# A helical minibinder against the lectin-like protein BA14k

The binding site on BA14k, a lectin-like protein from Actinomycetes, posed a mixed chemical problem. Its aromatic rings and prolines offered nonpolar surface, but between them lay serines, charged side chains and backbone groups that could not shed water cheaply without new hydrogen-bond partners. An 85-residue minibinder met this surface with its first two helices.

Target sequence: MAAGALLGITGAVASTSPASAATGSVSMQAACDNQYPGQGRVARIRTWNAFGWKCVTGVVPVADGPIDVSRQCRTQYRNPSAYSAYRNYSDPYSWYCVF

Starting binder: SSSQIKSILENLREMRKVVKVAAAEGDKDGIAVMKWNLRQVKHKMKQIRESKDFSKEEYIKIYTEAQAIAKDIMRMLEEIEAKSQ

The two are predicted to dock like this:
Amino acid sequence: MAAGALLGITGAVASTSPASAATGSVSMQAACDNQYPGQGRVARIRTWNAFGWKCVTGVVPVADGPIDVSRQCRTQYRNPSAYSAYRNYSDPYSWYCVF
Amino acid sequence: SSSQIKSILENLREMRKVVKVAAAEGDKDGIAVMKWNLRQVKHKMKQIRESKDFSKEEYIKIYTEAQAIAKDIMRMLEEIEAKSQ
Repeated sequence: MAAGALLGITGAVASTSPASAATGSVSMQAACDNQYPGQGRVARIRTWNAFGWKCVTGVVPVADGPIDVSRQCRTQYRNPSAYSAYRNYSDPYSWYCVF
Repeated sequence: SSSQIKSILENLREMRKVVKVAAAEGDKDGIAVMKWNLRQVKHKMKQIRESKDFSKEEYIKIYTEAQAIAKDIMRMLEEIEAKSQ
């Protein structure tokens, strides 16, 4: 509803702004680069769902790292109030930022 | 704006629907991701509550429901964490 509703909703809104919150894409690779700096980690989907993303390295004994998607939203859009959301739990590519 | 708090409510409803499944299919990392996201959503809710536009009864009702759902999700996450200890 968030991103799709923004594009498809043309109701009687008098405002010049969209009827829904502003949204934007989020880069999982950039999240890995920012959250684990200097480690050369690659964003990979380990499980096919929204929470299956990891920042992966081949360096023993360094384990995969989780991705703080809301943190990346704050960094990528330089907005301390930005947070992340996903449209579909079953789709790891459905993450987006909300402003 | 009114779209911000409505969007938050819809996102929280979705998260509540999947919290048990996501915790079971994920690992401790999935719980961490949900907690990070939820904390940031709560931060945004506080910002909205403090805005000049937050006097309308409709917005207060939506905010109250969103707040209840956020508390419910955090309780569920903490229960799942405690059982995995």

All structures and binding outcomes described here were predicted by computer, not measured. Each trial introduced several mutations together into the incumbent, the best design up to that point, and was compared with it.

Trial 1. The mutations E25->R, D29->N and H43->N were predicted to destabilize the complex severely. No reliable pose emerged. In the incumbent, E25 on helix 1 had hydrogen-bonded to target N49 and Y89, while on helix 2, D29 formed a salt bridge with target K54 and H43 lay against target S81. Removing two negative charges and adding a positive one near a target lysine may have been costly.

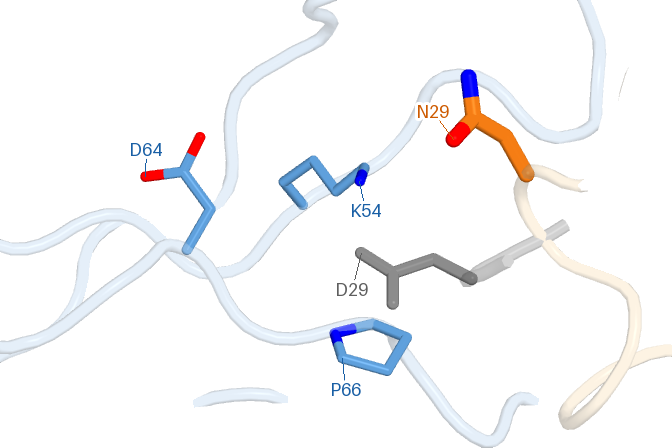
D29->N overlaid on the earlier pose near target K54, D64 and P66, with the old side chain gray, the new one orange and target residues blue. The close-ups each come from a single predicted structure, whose polar contacts are dashed; the discussion ignores those that don't recur across predictions.

Trial 2. With I8->F, N37->D and Q40->N, predicted affinity fell steeply, and the binder could not be placed with confidence. I8 had rested on target Y83. On helix 2, N37 had hydrogen-bonded to target S70 and S84, and Q40 to target R74 and the backbone of P80 and A82. Aspartate lacks the amide's donor group and asparagine is shorter than glutamine, so either could have broken this network.

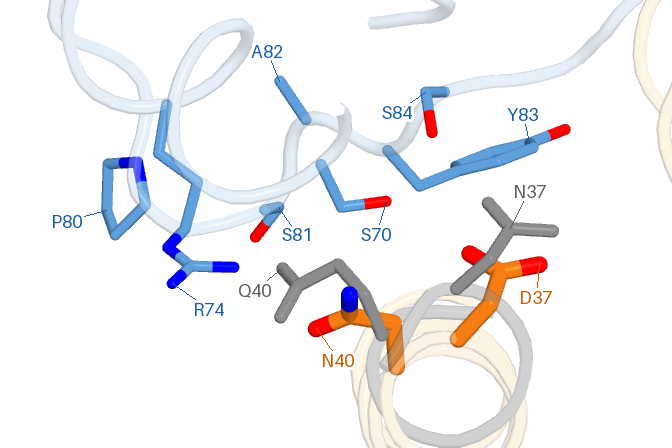
Q40->N and N37->D overlaid on the earlier pose, with target S70, R74, P80, A82 and S84.

Trial 3. A variant carrying K6->Q, V41->I and K44->R was predicted to bind far more tightly and became the incumbent. Position 6 had no steady target contact in either form. On helix 2, I41 packed against target Y83 as valine had, with an extra carbon to offer the ring. R44 kept lysine's contact with Y83 and added a hydrogen bond to the backbone of target S81. Guanidinium suits both jobs, being flat and rich in donors, although its contribution was not isolated.

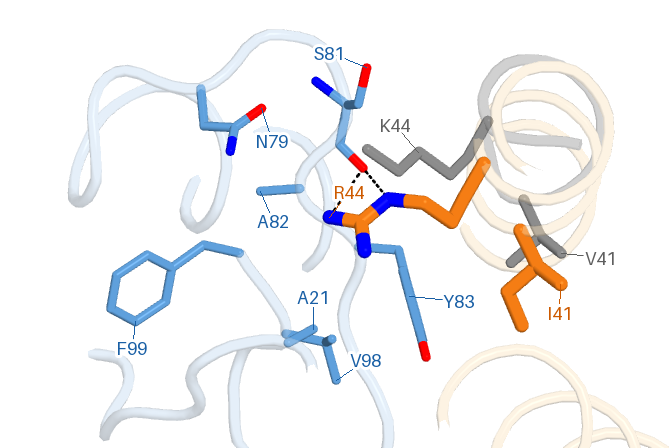
K44->R and V41->I beside target S81, A82 and Y83.

Trial 4. S3->A, M15->Q and E25->D, all on helix 1, lowered predicted affinity. Alanine gave up serine's hydrogen bond to the backbone of target A19, and the shorter D25 still reached target Y89 but not N49. Position 15 only grazed target Y86 before and after, while binder A22 lost contact with Y89. The missing hydrogen bonds were a plausible cause.

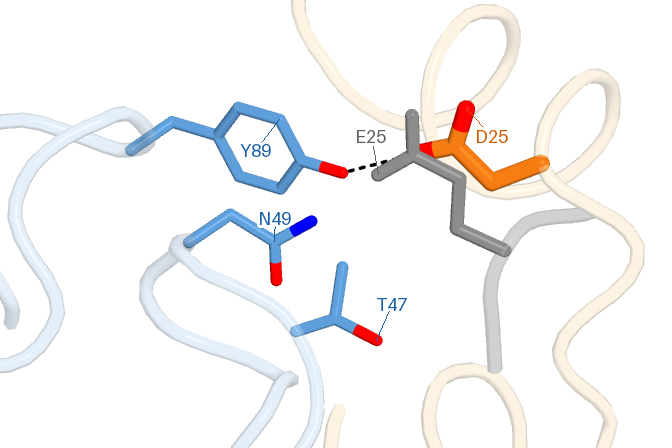
E25->D with target T47, N49 and Y89.

Trial 5. E14->Q, R44->H and D53->V were predicted to destabilize the complex greatly. The variant had no dependable pose. E14 had lain against target Y86, and loop residue D53 had made no steady contact. Histidine was probably too short to replace R44 in bridging target Y83 and the S81 backbone.

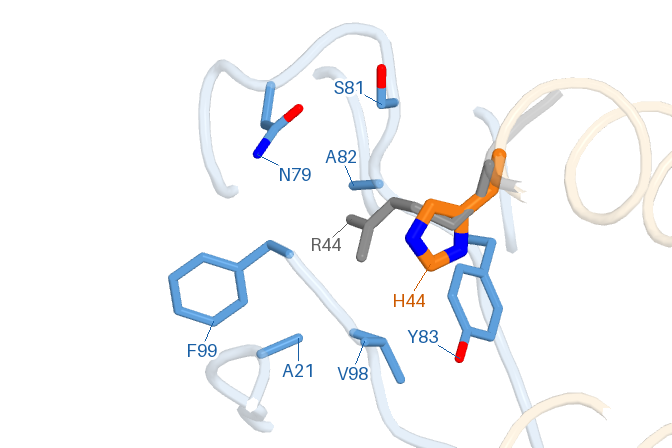
R44->H overlaid on the earlier pose near target S81 and Y83.

Trial 6. Predicted affinity rose with E14->L and H43->Y, and both were carried forward. Leucine on helix 1 kept the contact with target Y86, presenting hydrocarbon to the ring in place of a charged side chain. Y43 gave up histidine's hydrogen bond to target S81 but packed against both P80 and S81. Binder V18 gained contacts with target F51 and Y86, and R44 a further hydrogen bond to S81, while S3 and A22 lost contacts. Better nonpolar packing seemed to outweigh these losses.

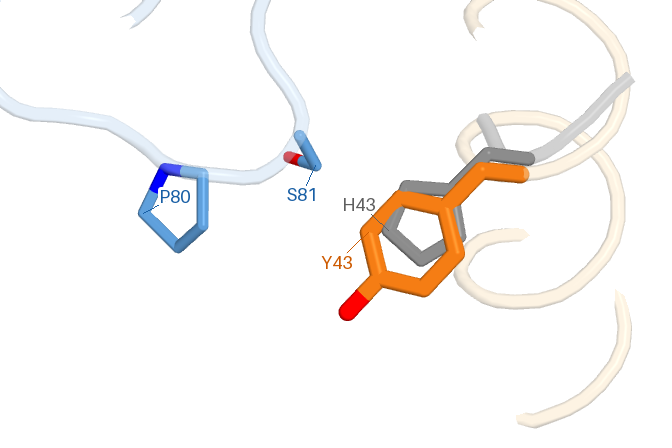
H43->Y beside target P80 and S81.

Trial 7. The pair V18->S and A32->Y was predicted to stabilize the complex, giving a new incumbent. V18 had sat among target F51, Y86 and Y89; serine still touched F51 and Y89 and now hydrogen-bonded to Y86. On helix 2, Y32 reached target P66, which alanine had not, making a ring-on-proline contact of a commonly favorable kind. Binder M15 also settled against Y86, though D29 left P66. Either mutation could have supplied the gain.

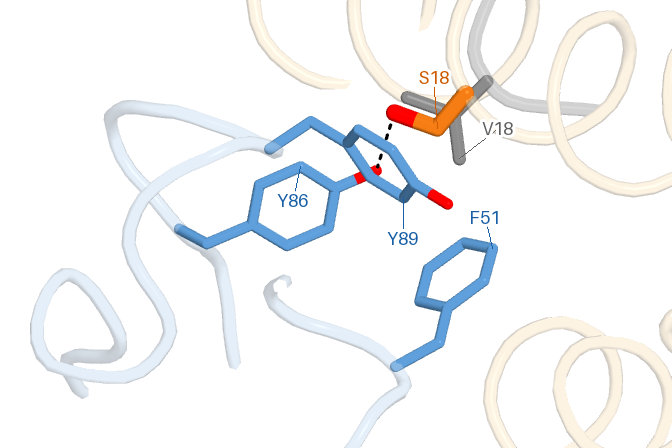
V18->S among target F51, Y86 and Y89.

Trial 8. With S3->A and M15->A, the binder was predicted to bind much more weakly, and its position became uncertain. S3 had by now only brushed target A19 and S20, whereas M15 had packed on target Y86. Truncating the methionine was therefore the likelier cause.

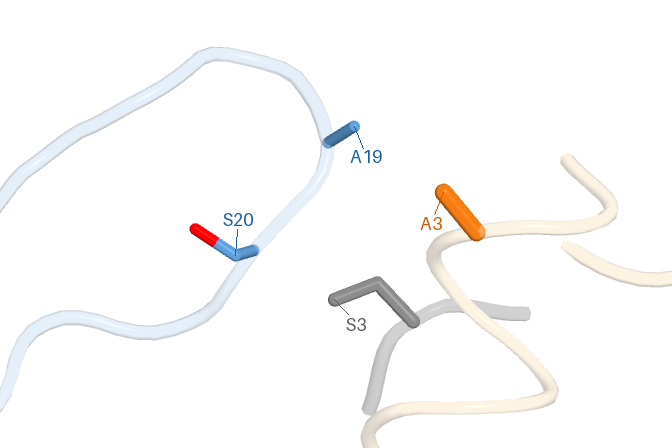
S3->A overlaid on the earlier pose near target A19 and S20.

Trial 9. Q4->H, I8->V and R44->Y brought a large fall in predicted affinity. No trustworthy pose was found. Q4 had touched target A21, and both I8 and R44 had packed on target Y83. Valine offered that ring less surface, and tyrosine probably could not reproduce arginine's hydrogen bonds to target S81.

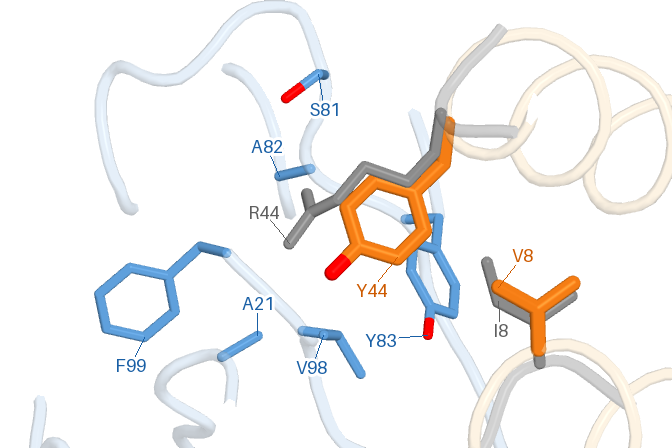
R44->Y and I8->V overlaid on the earlier pose near target S81 and Y83.

Trial 10. S18->G together with R44->A was predicted to destabilize the complex markedly, leaving its geometry unresolved. The mutations removed the groups that had hydrogen-bonded to target Y86 and S81, respectively. Glycine may also have loosened helix 1.

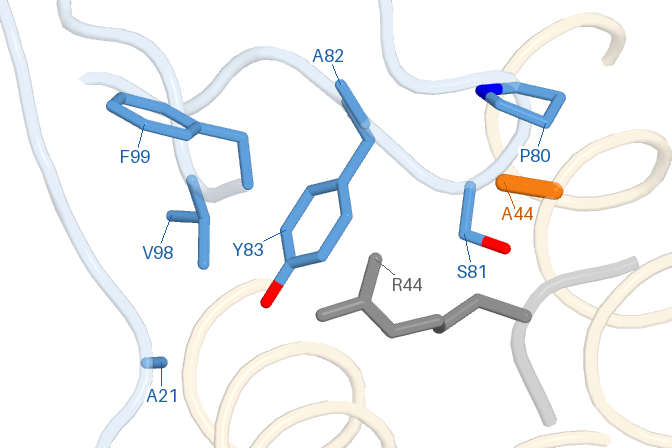
R44->A near target S81 and Y83.

Trial 11. The combination S18->I, I41->W and R44->M was predicted to bind far more weakly. Again no pose was credible. Isoleucine and methionine could not supply the side-chain hydrogen bonds to target Y86 and S81, and tryptophan may have been too bulky for the place of I41 against target Y83.

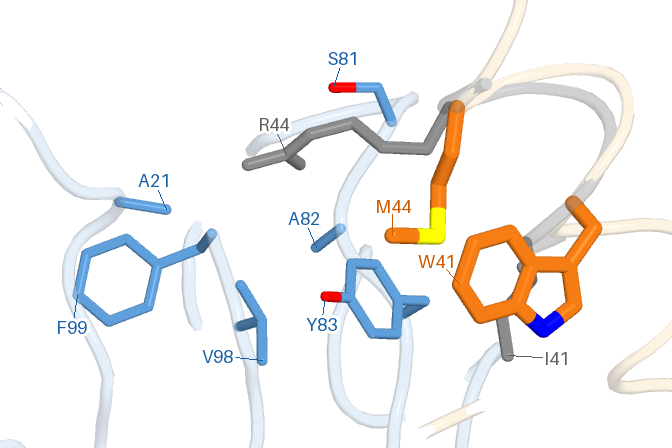
R44->M and I41->W overlaid on the earlier pose near target S81 and Y83.

Trial 12. For S18->A and W36->Y, predicted affinity dropped sharply, with no well-defined complex to inspect. W36 on helix 2 had spanned target P66, I67 and D68, a stretch that tyrosine's smaller ring might cover less well. Alanine meanwhile lacked the hydroxyl that had bonded to target Y86.

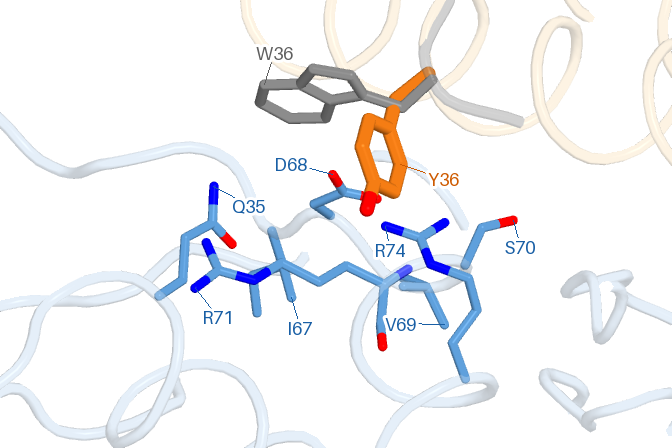
W36->Y overlaid on the earlier pose near target I67 and D68.

Trial 13. Q40->K and Q47->R, both on helix 2, were predicted to weaken binding. The binder adopted a different pose, in which K40 merely grazed target D68 and R47 lacked the former hydrogen bond to target S81. Lysine cannot both donate and accept hydrogen bonds as Q40 could, and its charge may have been unwelcome beside target R74.

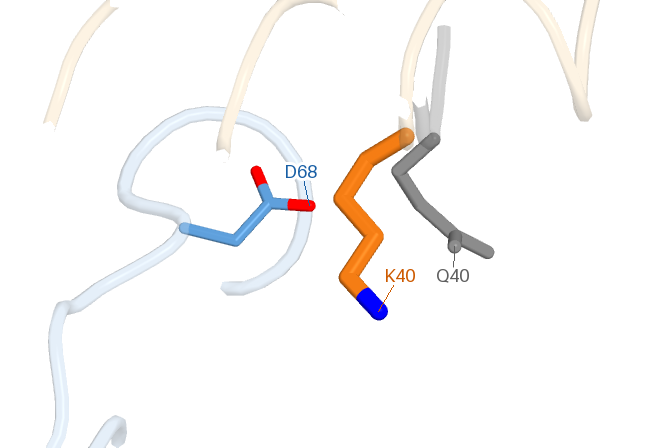
Q40->K near target D68, with the old binder overlaid on the new pose.

Trial 14. The mutations I8->L and Y32->F were predicted to destabilize the complex substantially. L8 scarcely reached target Y83, while F32 still packed on target P66. Binder M15 lost target Y86, and S18 and A22 lost target F51, although a few contacts formed elsewhere. The change in branching at position 8 may have unseated helix 1, but a role for the missing tyrosine hydroxyl could not be excluded.

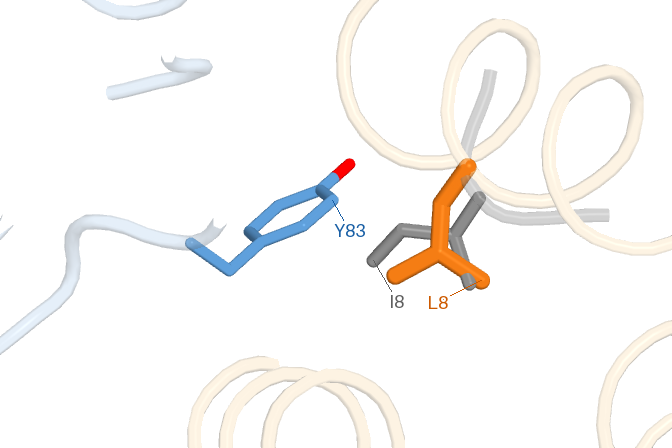
I8->L beside target Y83.

Trial 15. With L14->M, Y32->F and Q47->V, predicted affinity fell a long way. The pose shifted, and M14 touched target A85 and Y86 where leucine had touched Y86 and R87. Neither F32 nor V47 made steady contact, forfeiting target P66 and the hydrogen bond to target S81. Binder I8 and M15 also left their tyrosine partners, and new contacts from Q4 and S7 apparently did not compensate.

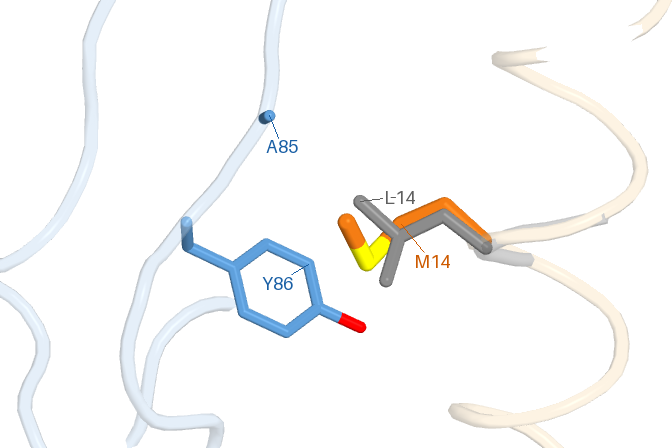
L14->M near target A85 and Y86, with the old binder overlaid on the new pose.

Trial 16. A design bearing S18->E, N37->Q and Q40->A was predicted to bind much more weakly. E18 retained only target Y89, losing F51 and the hydrogen bond to Y86. The longer Q37 kept its bond to the backbone of target S84 and touched W95, but lost S70. A40 touched target Y83 with none of glutamine's hydrogen bonds. The thinned polar network probably accounted for much of the fall.

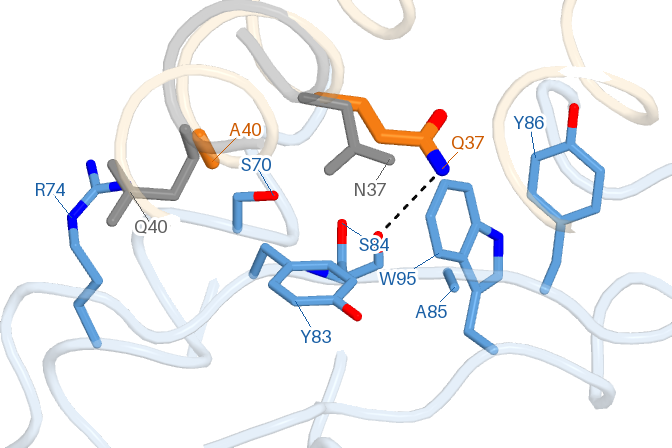
Q40->A and N37->Q with target S70, R74, Y83, S84 and W95.

Trial 17. Y43->M and Q47->E were predicted to destabilize the complex strongly. Both original side chains had engaged target S81, and neither replacement made steady contact. Methionine lacked the broad ring, and glutamate the amide donor. Binder Q4, M15 and S18 also lost contacts on helix 1, a distant effect that the local changes did not readily explain.

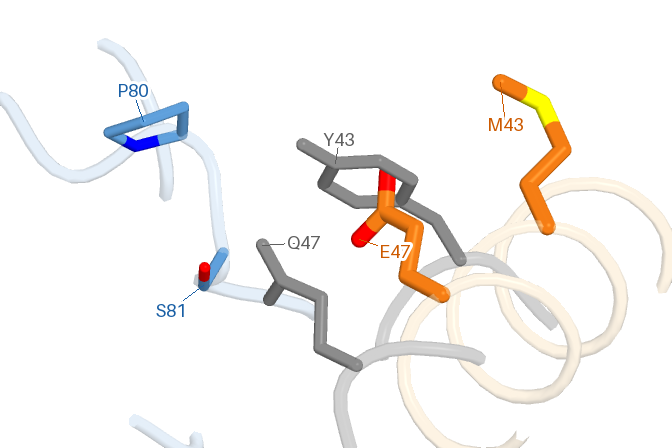
Y43->M and Q47->E near target P80 and S81.

The best design overall was that of trial 7, which carried K6->Q, E14->L, V18->S, A32->Y, V41->I, H43->Y and K44->R. It had a confidently modelled interface and was predicted to bind far more tightly than the starting binder.

Final binder: SSSQIQSILENLRLMRKSVKVAAAEGDKDGIYVMKWNLRQIKYRMKQIRESKDFSKEEYIKIYTEAQAIAKDIMRMLEEIEAKSQ

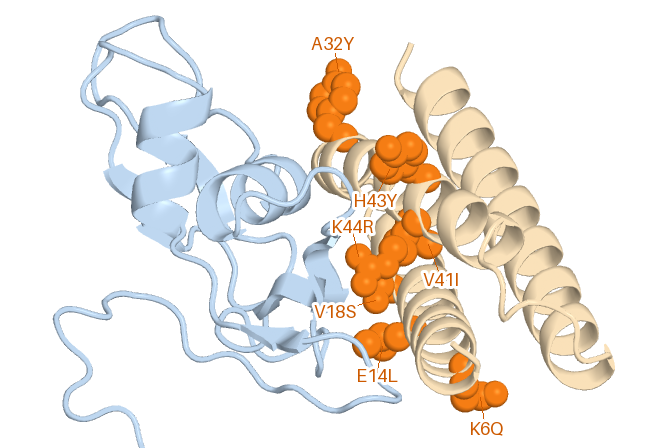
The final complex, with the target pale blue, the binder pale orange and the side chains that differ from the start as orange spheres.

Because mutations always came in groups, the preferences at single positions remained inferences. On helix 2, the predictions favored amides of the original length, with N37 bonding to target S70 and S84, and Q40 to target R74 and the backbone of P80 and A82. They favored arginine at 44, bridging target S81 and Y83, with Y43 and Q47 also attending S81. Around these polar contacts they favored fitted nonpolar surface: I8 and I41 on target Y83, L14 and M15 on target Y86, and Y32 and W36 around target P66. A small hydroxyl at 18 suited the cluster of target F51, Y86 and Y89, and an acid at 29 complemented target K54.

The predictions argued against replacing R44 or S18, changing the length or charge of the amides at 37, 40 and 47, and trimming the side chains that covered the target's rings and prolines. Even conservative exchanges, such as leucine at 8 or phenylalanine at 32, appeared only in designs predicted to bind much more weakly.